The target is a ketosteroid isomerase-like protein from Actinomycetes, possibly a single domain of it.

Target sequence: MIPIDDPDVLAEVEAASARYESALATGDVDALVDAFWVDRAAVRIGDDEELFGHAAITAWRRATAAGPVRRTVRERAATAFGHDLATVHLVTDYPDEGRTGRQTQLWLRTDAGWRVAQAHVSRPASPRRPEERP

The starting design is an 87-residue minibinder: GNYFFKALRVDLDEEEKVDRFAELARELKKEAAELNPEIAKLSPAAALKAVYNEGNPGDAEPPKDIDEAIELLEKQLKKLREKKKKQ

Predicted starting complex, target first:
């Protein structure tokens, strides 16, 4: 059985996650690009984007850079599998938009440090009452 | 969604195309914002989506690779510049 939730691995992943959140909060596009695994197998899929390869993620980050992102992490669940792989699930609030987001991140230990290898992001629409729907 | 980014695949050895893609996308947003103040209020991603939707009716297939995405951006930028000359 592989080790699950090795505390040193969890601490490393938490530090990497914090650096990613800081890059978002400061609008640091280069750091956001660097946070992703430099490989053709890197993936980011969101509501509007489907990006395959680190270079595609780079193109997207640079084309759509919008400055600092204000969000809060309401829930976080991290799991480490062995010593080189972890998942992080987030539930986030974007107060300026009145929206909640959800994100799954697969983190991989590379020679350059921990990187997001694959991510899925969604911001579902708020539920509506039946009489409010067209 | 953002049509320019649906199923976008880029290999690592295409870095010069990444730079060109990003430059064209930023220029398209900038030029569109000069023509339409409502676009100037949008985030870059929303602006690119709005500009795409104005130029491409809803059944258009997304670009299949970065070369097609660049060609689409170039075409849209040309259309926008021609529209600006007629104003």

The target's site comprises a strand from Glu50 to Phe52, an alanine-rich helix from His54 to Thr64, and neighboring loops that include Val38, Asp39 and Asp48. Every structure and outcome here is a computational prediction, and none comes from an assay. Each trial makes one or more replacements in the baseline, the best binder so far, and is compared with it.

Problem 1. In the model, does K6S, in the binder's N-terminal loop, tighten or loosen the complex?

Solution. It tightens the modelled complex, and K6S joins the baseline. Lys6 forms a salt bridge with target Glu50, which the short, neutral Ser6 only grazes. Binder Phe5 gains target Ala59 and binder Ala22 gains target Ala63, while binder Ala25 and Ala45 lose their packing on the target helix. The bridge appears dispensable, and the gain may come from this reseating.

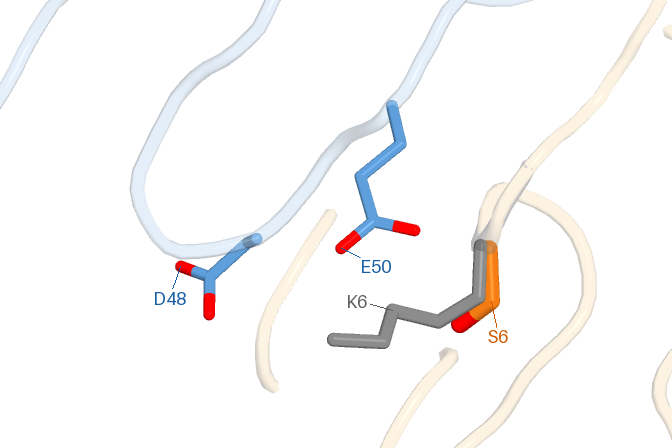
K6S near target Asp48 and Glu50, with the old side chain gray, the new one orange and target residues blue. The close-ups each come from a single predicted structure, whose polar contacts are dashed; some don't hold up in repeat predictions, and the text doesn't count them.

Problem 2. Does V10M, in the same loop, give better predicted affinity than the baseline has?

Solution. No, far poorer predicted affinity. Like valine, Met10 makes a backbone hydrogen bond with target Phe52 and packs on Ala55 and Ala56. It also reaches target Ala59, but binder Phe5 loses Ala59 and Ala63. The longer chain may crowd a surface that compact valine already fits.

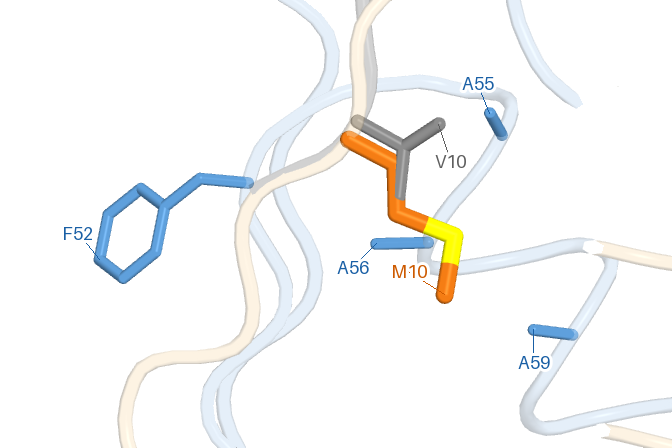
V10M with target Phe52, Ala55, Ala56 and Ala59.

Problem 3. In what direction, if any, does Y3F, near the binder's N-terminus, move predicted binding?

Solution. Downward. Tyr3 packs on target Asp48 and hydrogen-bonds to its backbone, whereas Phe3, lacking the hydroxyl, holds no lasting contact. Binder Asn2 picks up Asp48, but binder Phe5 loses target Ala59 and Ala63. In this setting, the hydroxyl probably helps position the loop.

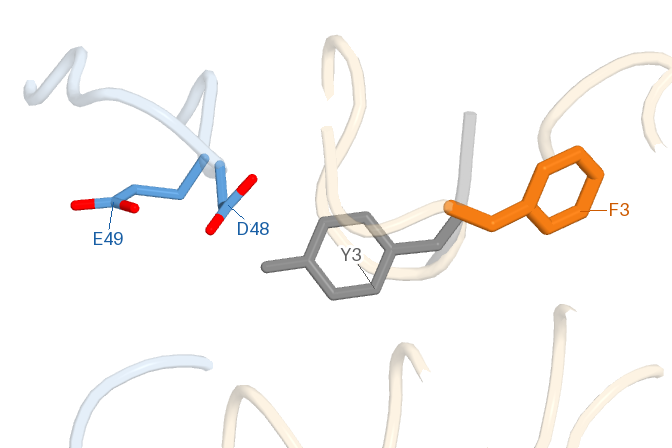
Y3F beside target Asp48 and Glu49.

Problem 4. Do L12D, A33G and K49I together tighten or loosen the modelled complex?

Solution. They loosen it greatly in the model. Binder Leu12 packs on target Val38 and Asp39, while the charged Asp12 merely brushes Arg40 and Ala55. In the binder's third helix, Ile49 touches target Asp48 but cannot form lysine's salt bridge. Binder position 33, in the first helix, has no steady contact either way. Lost nonpolar packing and lost charge pairing are both plausible causes.

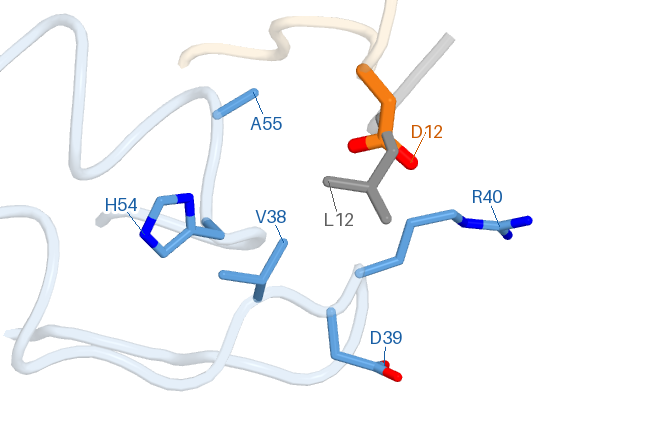
L12D with target Val38, Asp39, Arg40 and Ala55.

Problem 5. Do Y3F, E14D and D19E improve on the baseline's predicted affinity?

Solution. No, predicted affinity is much poorer, and the model cannot place the binder reliably. In the baseline, binder Tyr3 holds target Asp48, binder Asp19 in the first helix forms a salt bridge with target Arg62, and binder Glu14 makes no steady contact. Both acidic replacements keep their charge and alter only reach, but their effects cannot be separated from that of Y3F.

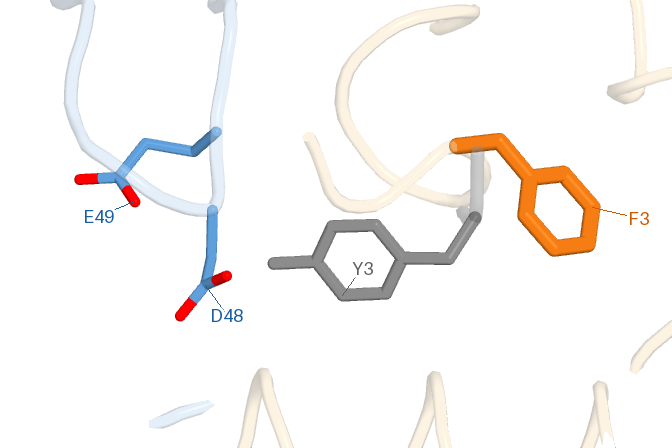
Y3F next to target Asp48 and Glu49.

Problem 6. Which way, if any, does K49I alone move predicted binding?

Solution. Sharply downward, with no dependable pose. Binder Lys49 pairs with target Asp48, and isoleucine offers that carboxylate only hydrocarbon. This single replacement suggests that the positive charge helps hold the third helix against the target.

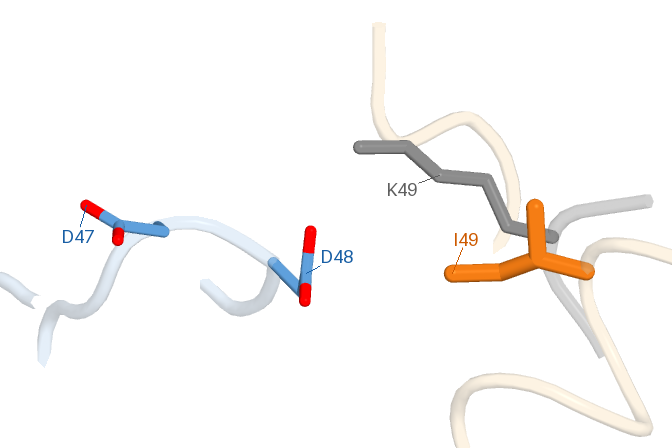
K49I with target Asp47 and Asp48.

Problem 7. Is the modelled complex tighter or looser with Y3F, E14D and K29Q?

Solution. The model makes it much looser. Binder Phe3 gives up tyrosine's hold on target Asp48 and only skims Asp47 and Glu50. Binder Gln29, in the first helix, keeps lysine's hydrogen bond to the backbone of target Ala63, and binder Asp14 stays off the interface. Binder Phe5 and Ala7 both lose their backbone-to-backbone bonds with target Glu50, so weaker strand pairing may explain the drop.

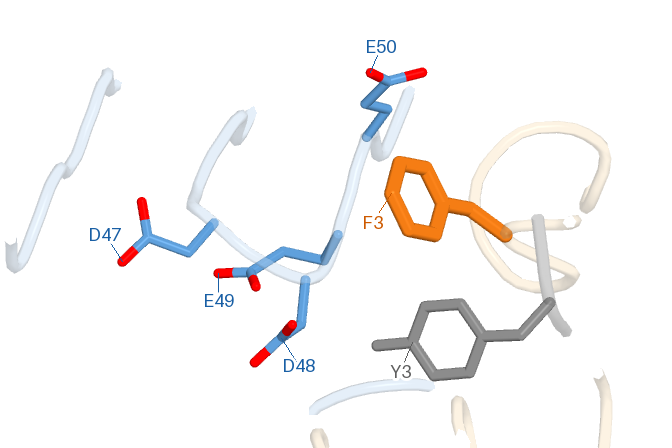
Y3F among target Asp47, Asp48, Glu49 and Glu50.

Problem 8. Does D19N give the binder better predicted affinity?

Solution. No, far poorer predicted affinity. Binder Asp19 forms a salt bridge with target Arg62, while the similarly sized but neutral Asn19 makes a hydrogen bond instead. Binder Ala45 gains target Thr64. Losing a negative charge near the arginine may matter, though the contacts hardly explain so large a fall.

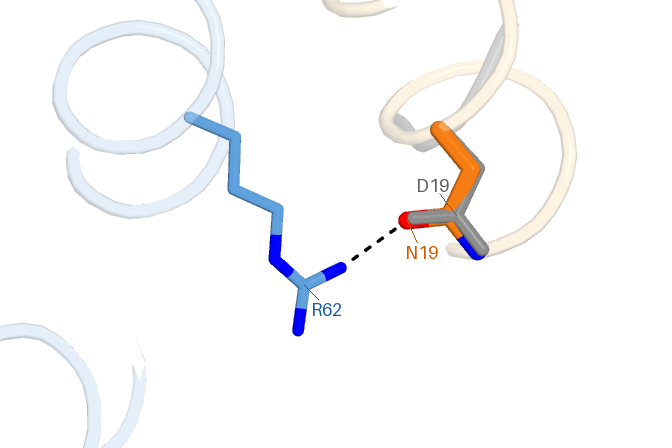
D19N with target Arg62.

Problem 9. In what direction, if any, does R9I, in the binder's N-terminal loop, shift predicted binding?

Solution. Far downward, and the binder's placement becomes uncertain. Arg9 packs on target Phe52. Arginine's long chain and flat, charged tip suit an aromatic ring, and short, branched isoleucine probably cannot cover it in the same way.

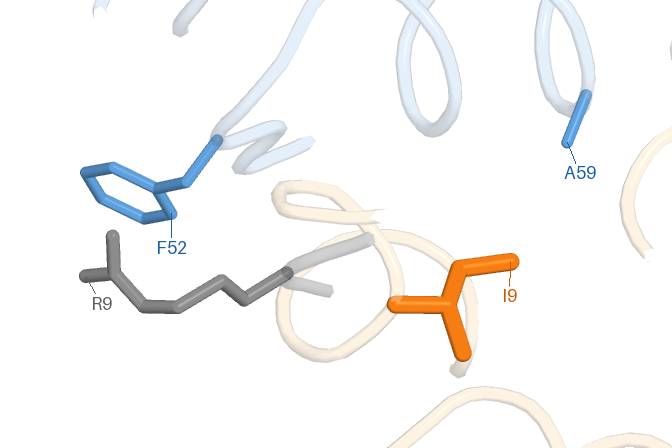
R9I laid onto the baseline's pose, with target Phe52 and Ala59.

Problem 10. Does Y3W tighten or loosen the computed complex?

Solution. It loosens the computed complex greatly, leaving no trustworthy pose. Binder Tyr3 both packs on and hydrogen-bonds to target Asp48. Tryptophan can also donate a hydrogen bond, but from a different point on a bulkier ring, which may fit this spot poorly.

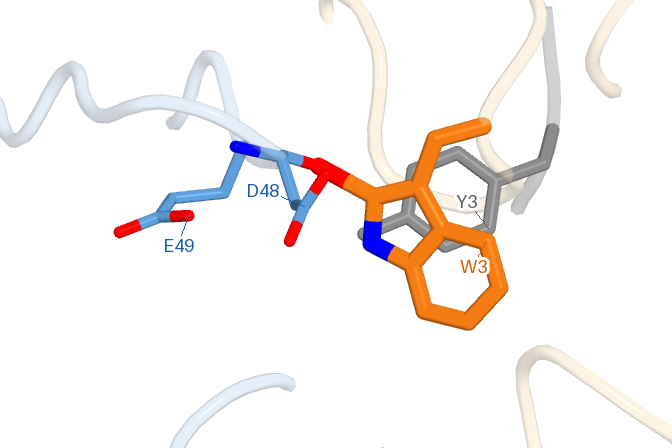
Y3W beside target Asp48 and Glu49.

Problem 11. Do Y3F, F5V and R9K yield better predicted affinity than the baseline's?

Solution. No, much poorer predicted affinity, with no reliable placement. Binder Phe5 normally packs on target Glu49, Leu51, Ala59, Trp60 and Ala63, a hollow that valine is probably too small to fill. The binder also loses the Tyr3 hydroxyl at target Asp48 and the arginine tip at target Phe52, so no single replacement can be blamed.

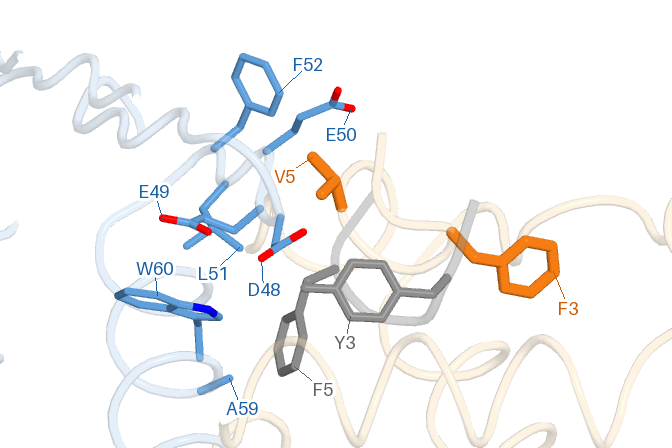
F5V and Y3F laid onto the baseline's pose, with target Asp48, Glu49, Leu51, Ala59 and Trp60.

Problem 12. Which way, if any, do L8F, D11Q and A22V move predicted binding?

Solution. Steeply downward, and the model settles on no pose. In the baseline, binder Leu8 packs on target Leu51 and Ala56 while its backbone pairs with Glu50 and Phe52. Binder Ala22 sits against target Arg62 and Ala63, and binder Asp11 only grazes target Arg40 and Ala55. Extra bulk at either packed position could force the surfaces apart.

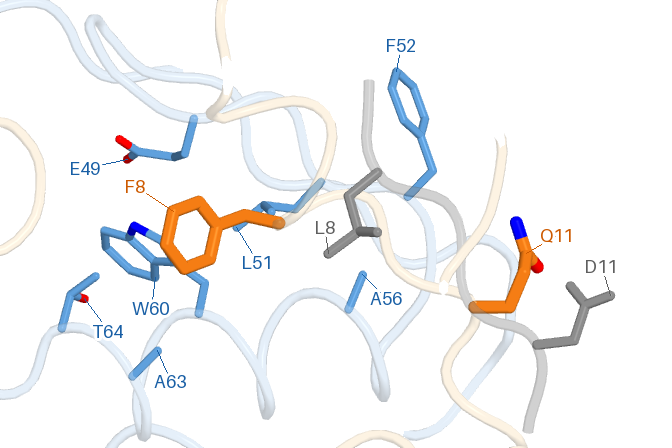
L8F and D11Q laid onto the baseline's pose, with target Leu51, Phe52, Ala56 and Trp60.

Problem 13. In the model, do R9H, D11P and V18K tighten or loosen the complex?

Solution. They loosen the modelled complex severely, and its arrangement is uncertain. Binder Val18, in the first helix, packs on target Ala55, Thr58 and Ala59, a largely nonpolar patch ill suited to lysine's charge. Histidine shortens the binder's reach toward target Phe52, and proline restricts the backbone at the lightly engaged binder position 11. Any of these could contribute.

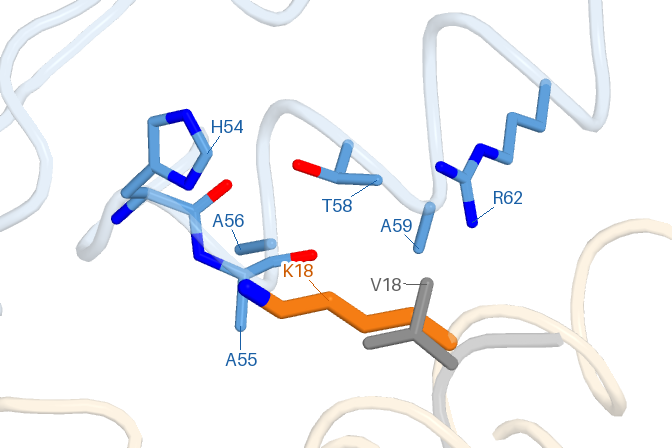
V18K laid onto the baseline's pose, with target Ala55, Thr58 and Ala59.

Problem 14. Does R9Y give better predicted affinity than the baseline has?

Solution. No, far poorer predicted affinity, without a credible pose. Tyrosine might in principle stack on target Phe52, where binder Arg9 packs. Yet every variant lacking Arg9 fares badly, including the one with lysine, which suggests that arginine's shape and charge matter together.

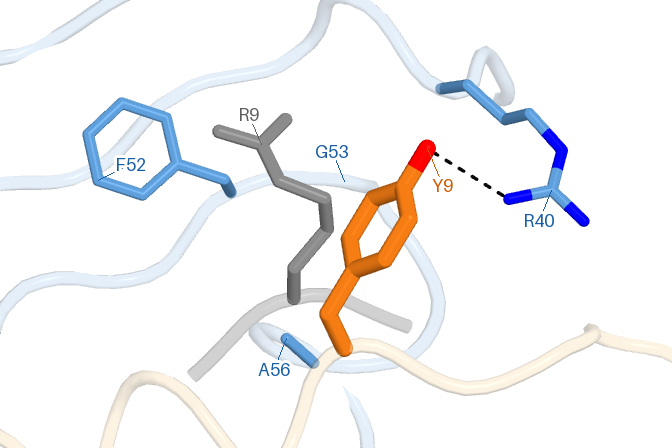
R9Y with target Arg40, Phe52, Gly53 and Ala56.

Problem 15. In what direction, if any, do Y3F, D19E and K29Q move predicted binding?

Solution. Upward, and all three enter the baseline. Binder Phe3 packs on target Asp48 without tyrosine's hydrogen bond. Binder Glu19 keeps its charge but loses steady contact with target Arg62, and binder Gln29 retains the bond to target Ala63. Binder Ala25 and Ala45 regain target Ala63 and Thr64, while binder Phe5 and Ala22 shed some packing.

The contacts do not clearly explain the gain, and since Y3F alone is unfavorable, the combination seems to matter. The similar sets in trials 5 and 7 both include E14D, which makes it a suspect there, although it is never tried alone.

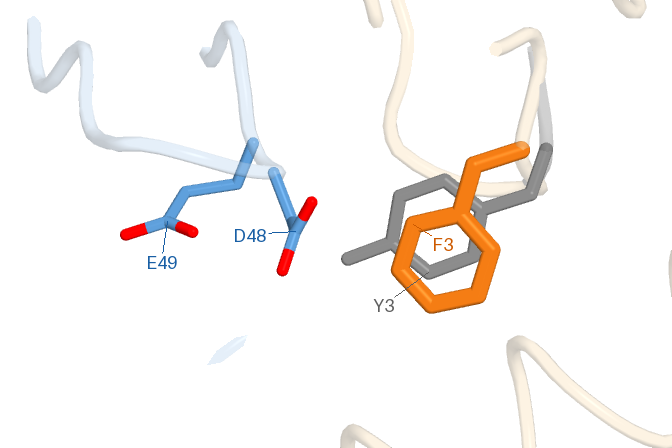
Y3F alongside target Asp48 and Glu49.

Problem 16. Do P37E, K49I and L72F tighten or loosen the modelled complex?

Solution. They loosen it greatly in the model. Binder Ile49 keeps lysine's packing on target Asp48 but loses the salt bridge, and binder Leu12 slips off target Val38. Binder positions 37 and 72, in the second and fourth helices, have no steady contact before or after. K49I is the likeliest cause, given trial 6.

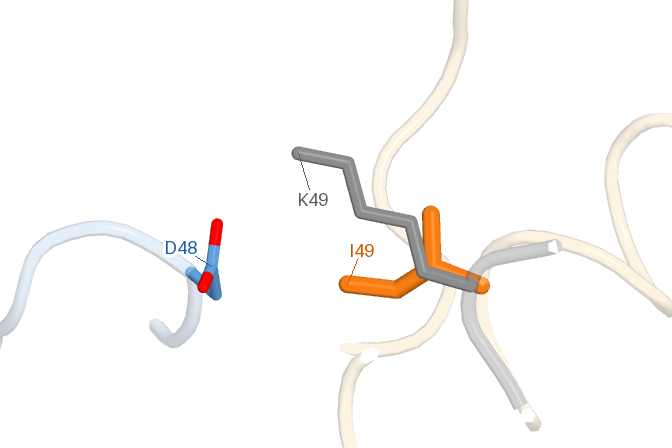
K49I with target Asp48.

Problem 17. Does I66L, in the binder's fourth helix, improve predicted affinity?

Solution. No, poorer predicted affinity. Neither side chain makes steady contact with the target, and the only change is that binder Asn2 now packs on target Asp48. The contacts do not explain the result, but moving the side chain's branch point may disturb the binder's own packing.

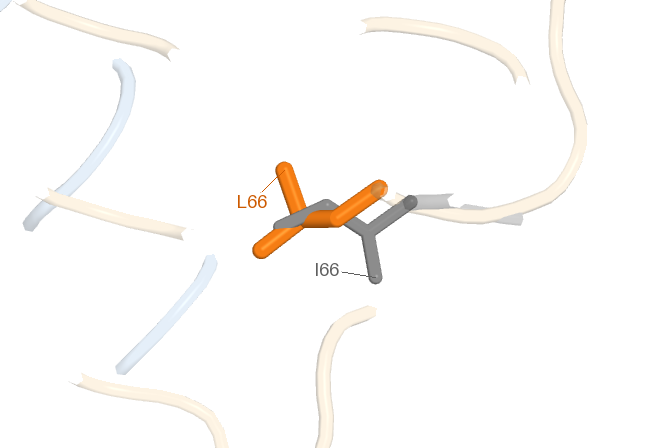
I66L, with no target residue close enough to be drawn.

Problem 18. Which way, if any, do N36D, K49I and I66L move predicted binding?

Solution. Far downward, so the baseline stands. Binder Ile49 again packs on target Asp48 without a salt bridge, while binder positions 36, in a loop, and 66 remain off the interface. K49I and I66L are each unfavorable alone, and the effect of N36D is unknown.

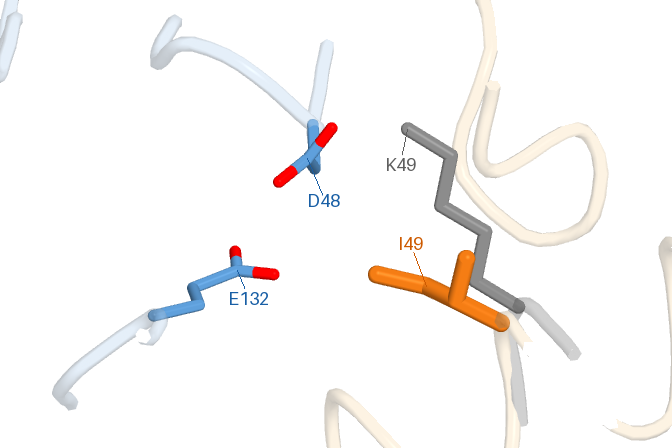
K49I with target Asp48 and Glu132.

The best design overall comes from trial 15 and carries Y3F, K6S, D19E and K29Q. It is predicted to bind far better than the starting design, with a confidently modelled interface.

Final sequence: GNFFFSALRVDLDEEEKVERFAELARELQKEAAELNPEIAKLSPAAALKAVYNEGNPGDAEPPKDIDEAIELLEKQLKKLREKKKKQ

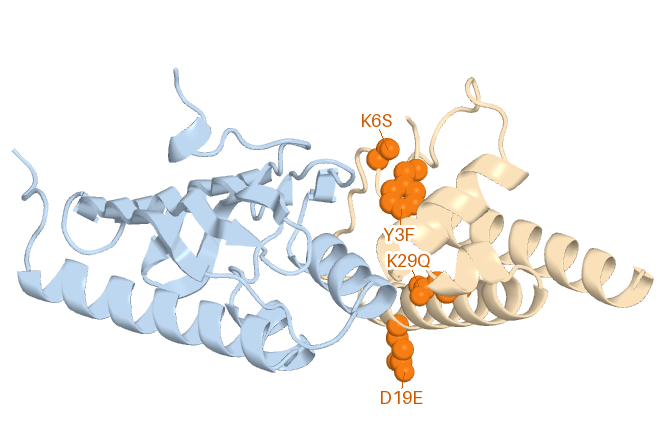
The whole final complex, with the target pale blue, the binder pale orange and side chains that differ from the start as orange spheres.

For this target, the predictions favor a binder loop whose backbone, at Phe5, Ala7, Leu8 and Val10, pairs with target Glu50 and Phe52. That loop carries an aromatic Phe5 against target Leu51 and Trp60, Leu8 against Leu51 and Ala56, Arg9 on Phe52, a compact Val10 on Ala55 and Ala56, and a nonpolar Leu12 by Val38. The target helix is met by binder Val18, Phe21, Pro44 and the small Ala22, Ala25 and Ala45, with binder Arg26 and Gln29 hydrogen-bonding to its backbone. Target Asp48 favors a positive Lys49 on the binder.

Serine is preferred to lysine at binder position 6, and Phe3 is favored only alongside Glu19 and Gln29. Position 19 seems best kept acidic, even without a steady salt bridge. Single replacements argue against Trp3, Ile9, Tyr9, Met10, Asn19, Ile49 and Leu66 in the binder. Less certainly, because they appear only in combinations, the predictions discourage shrinking Phe5, enlarging Leu8 or Ala22, shortening Glu14, and putting a charge at position 12 or 18.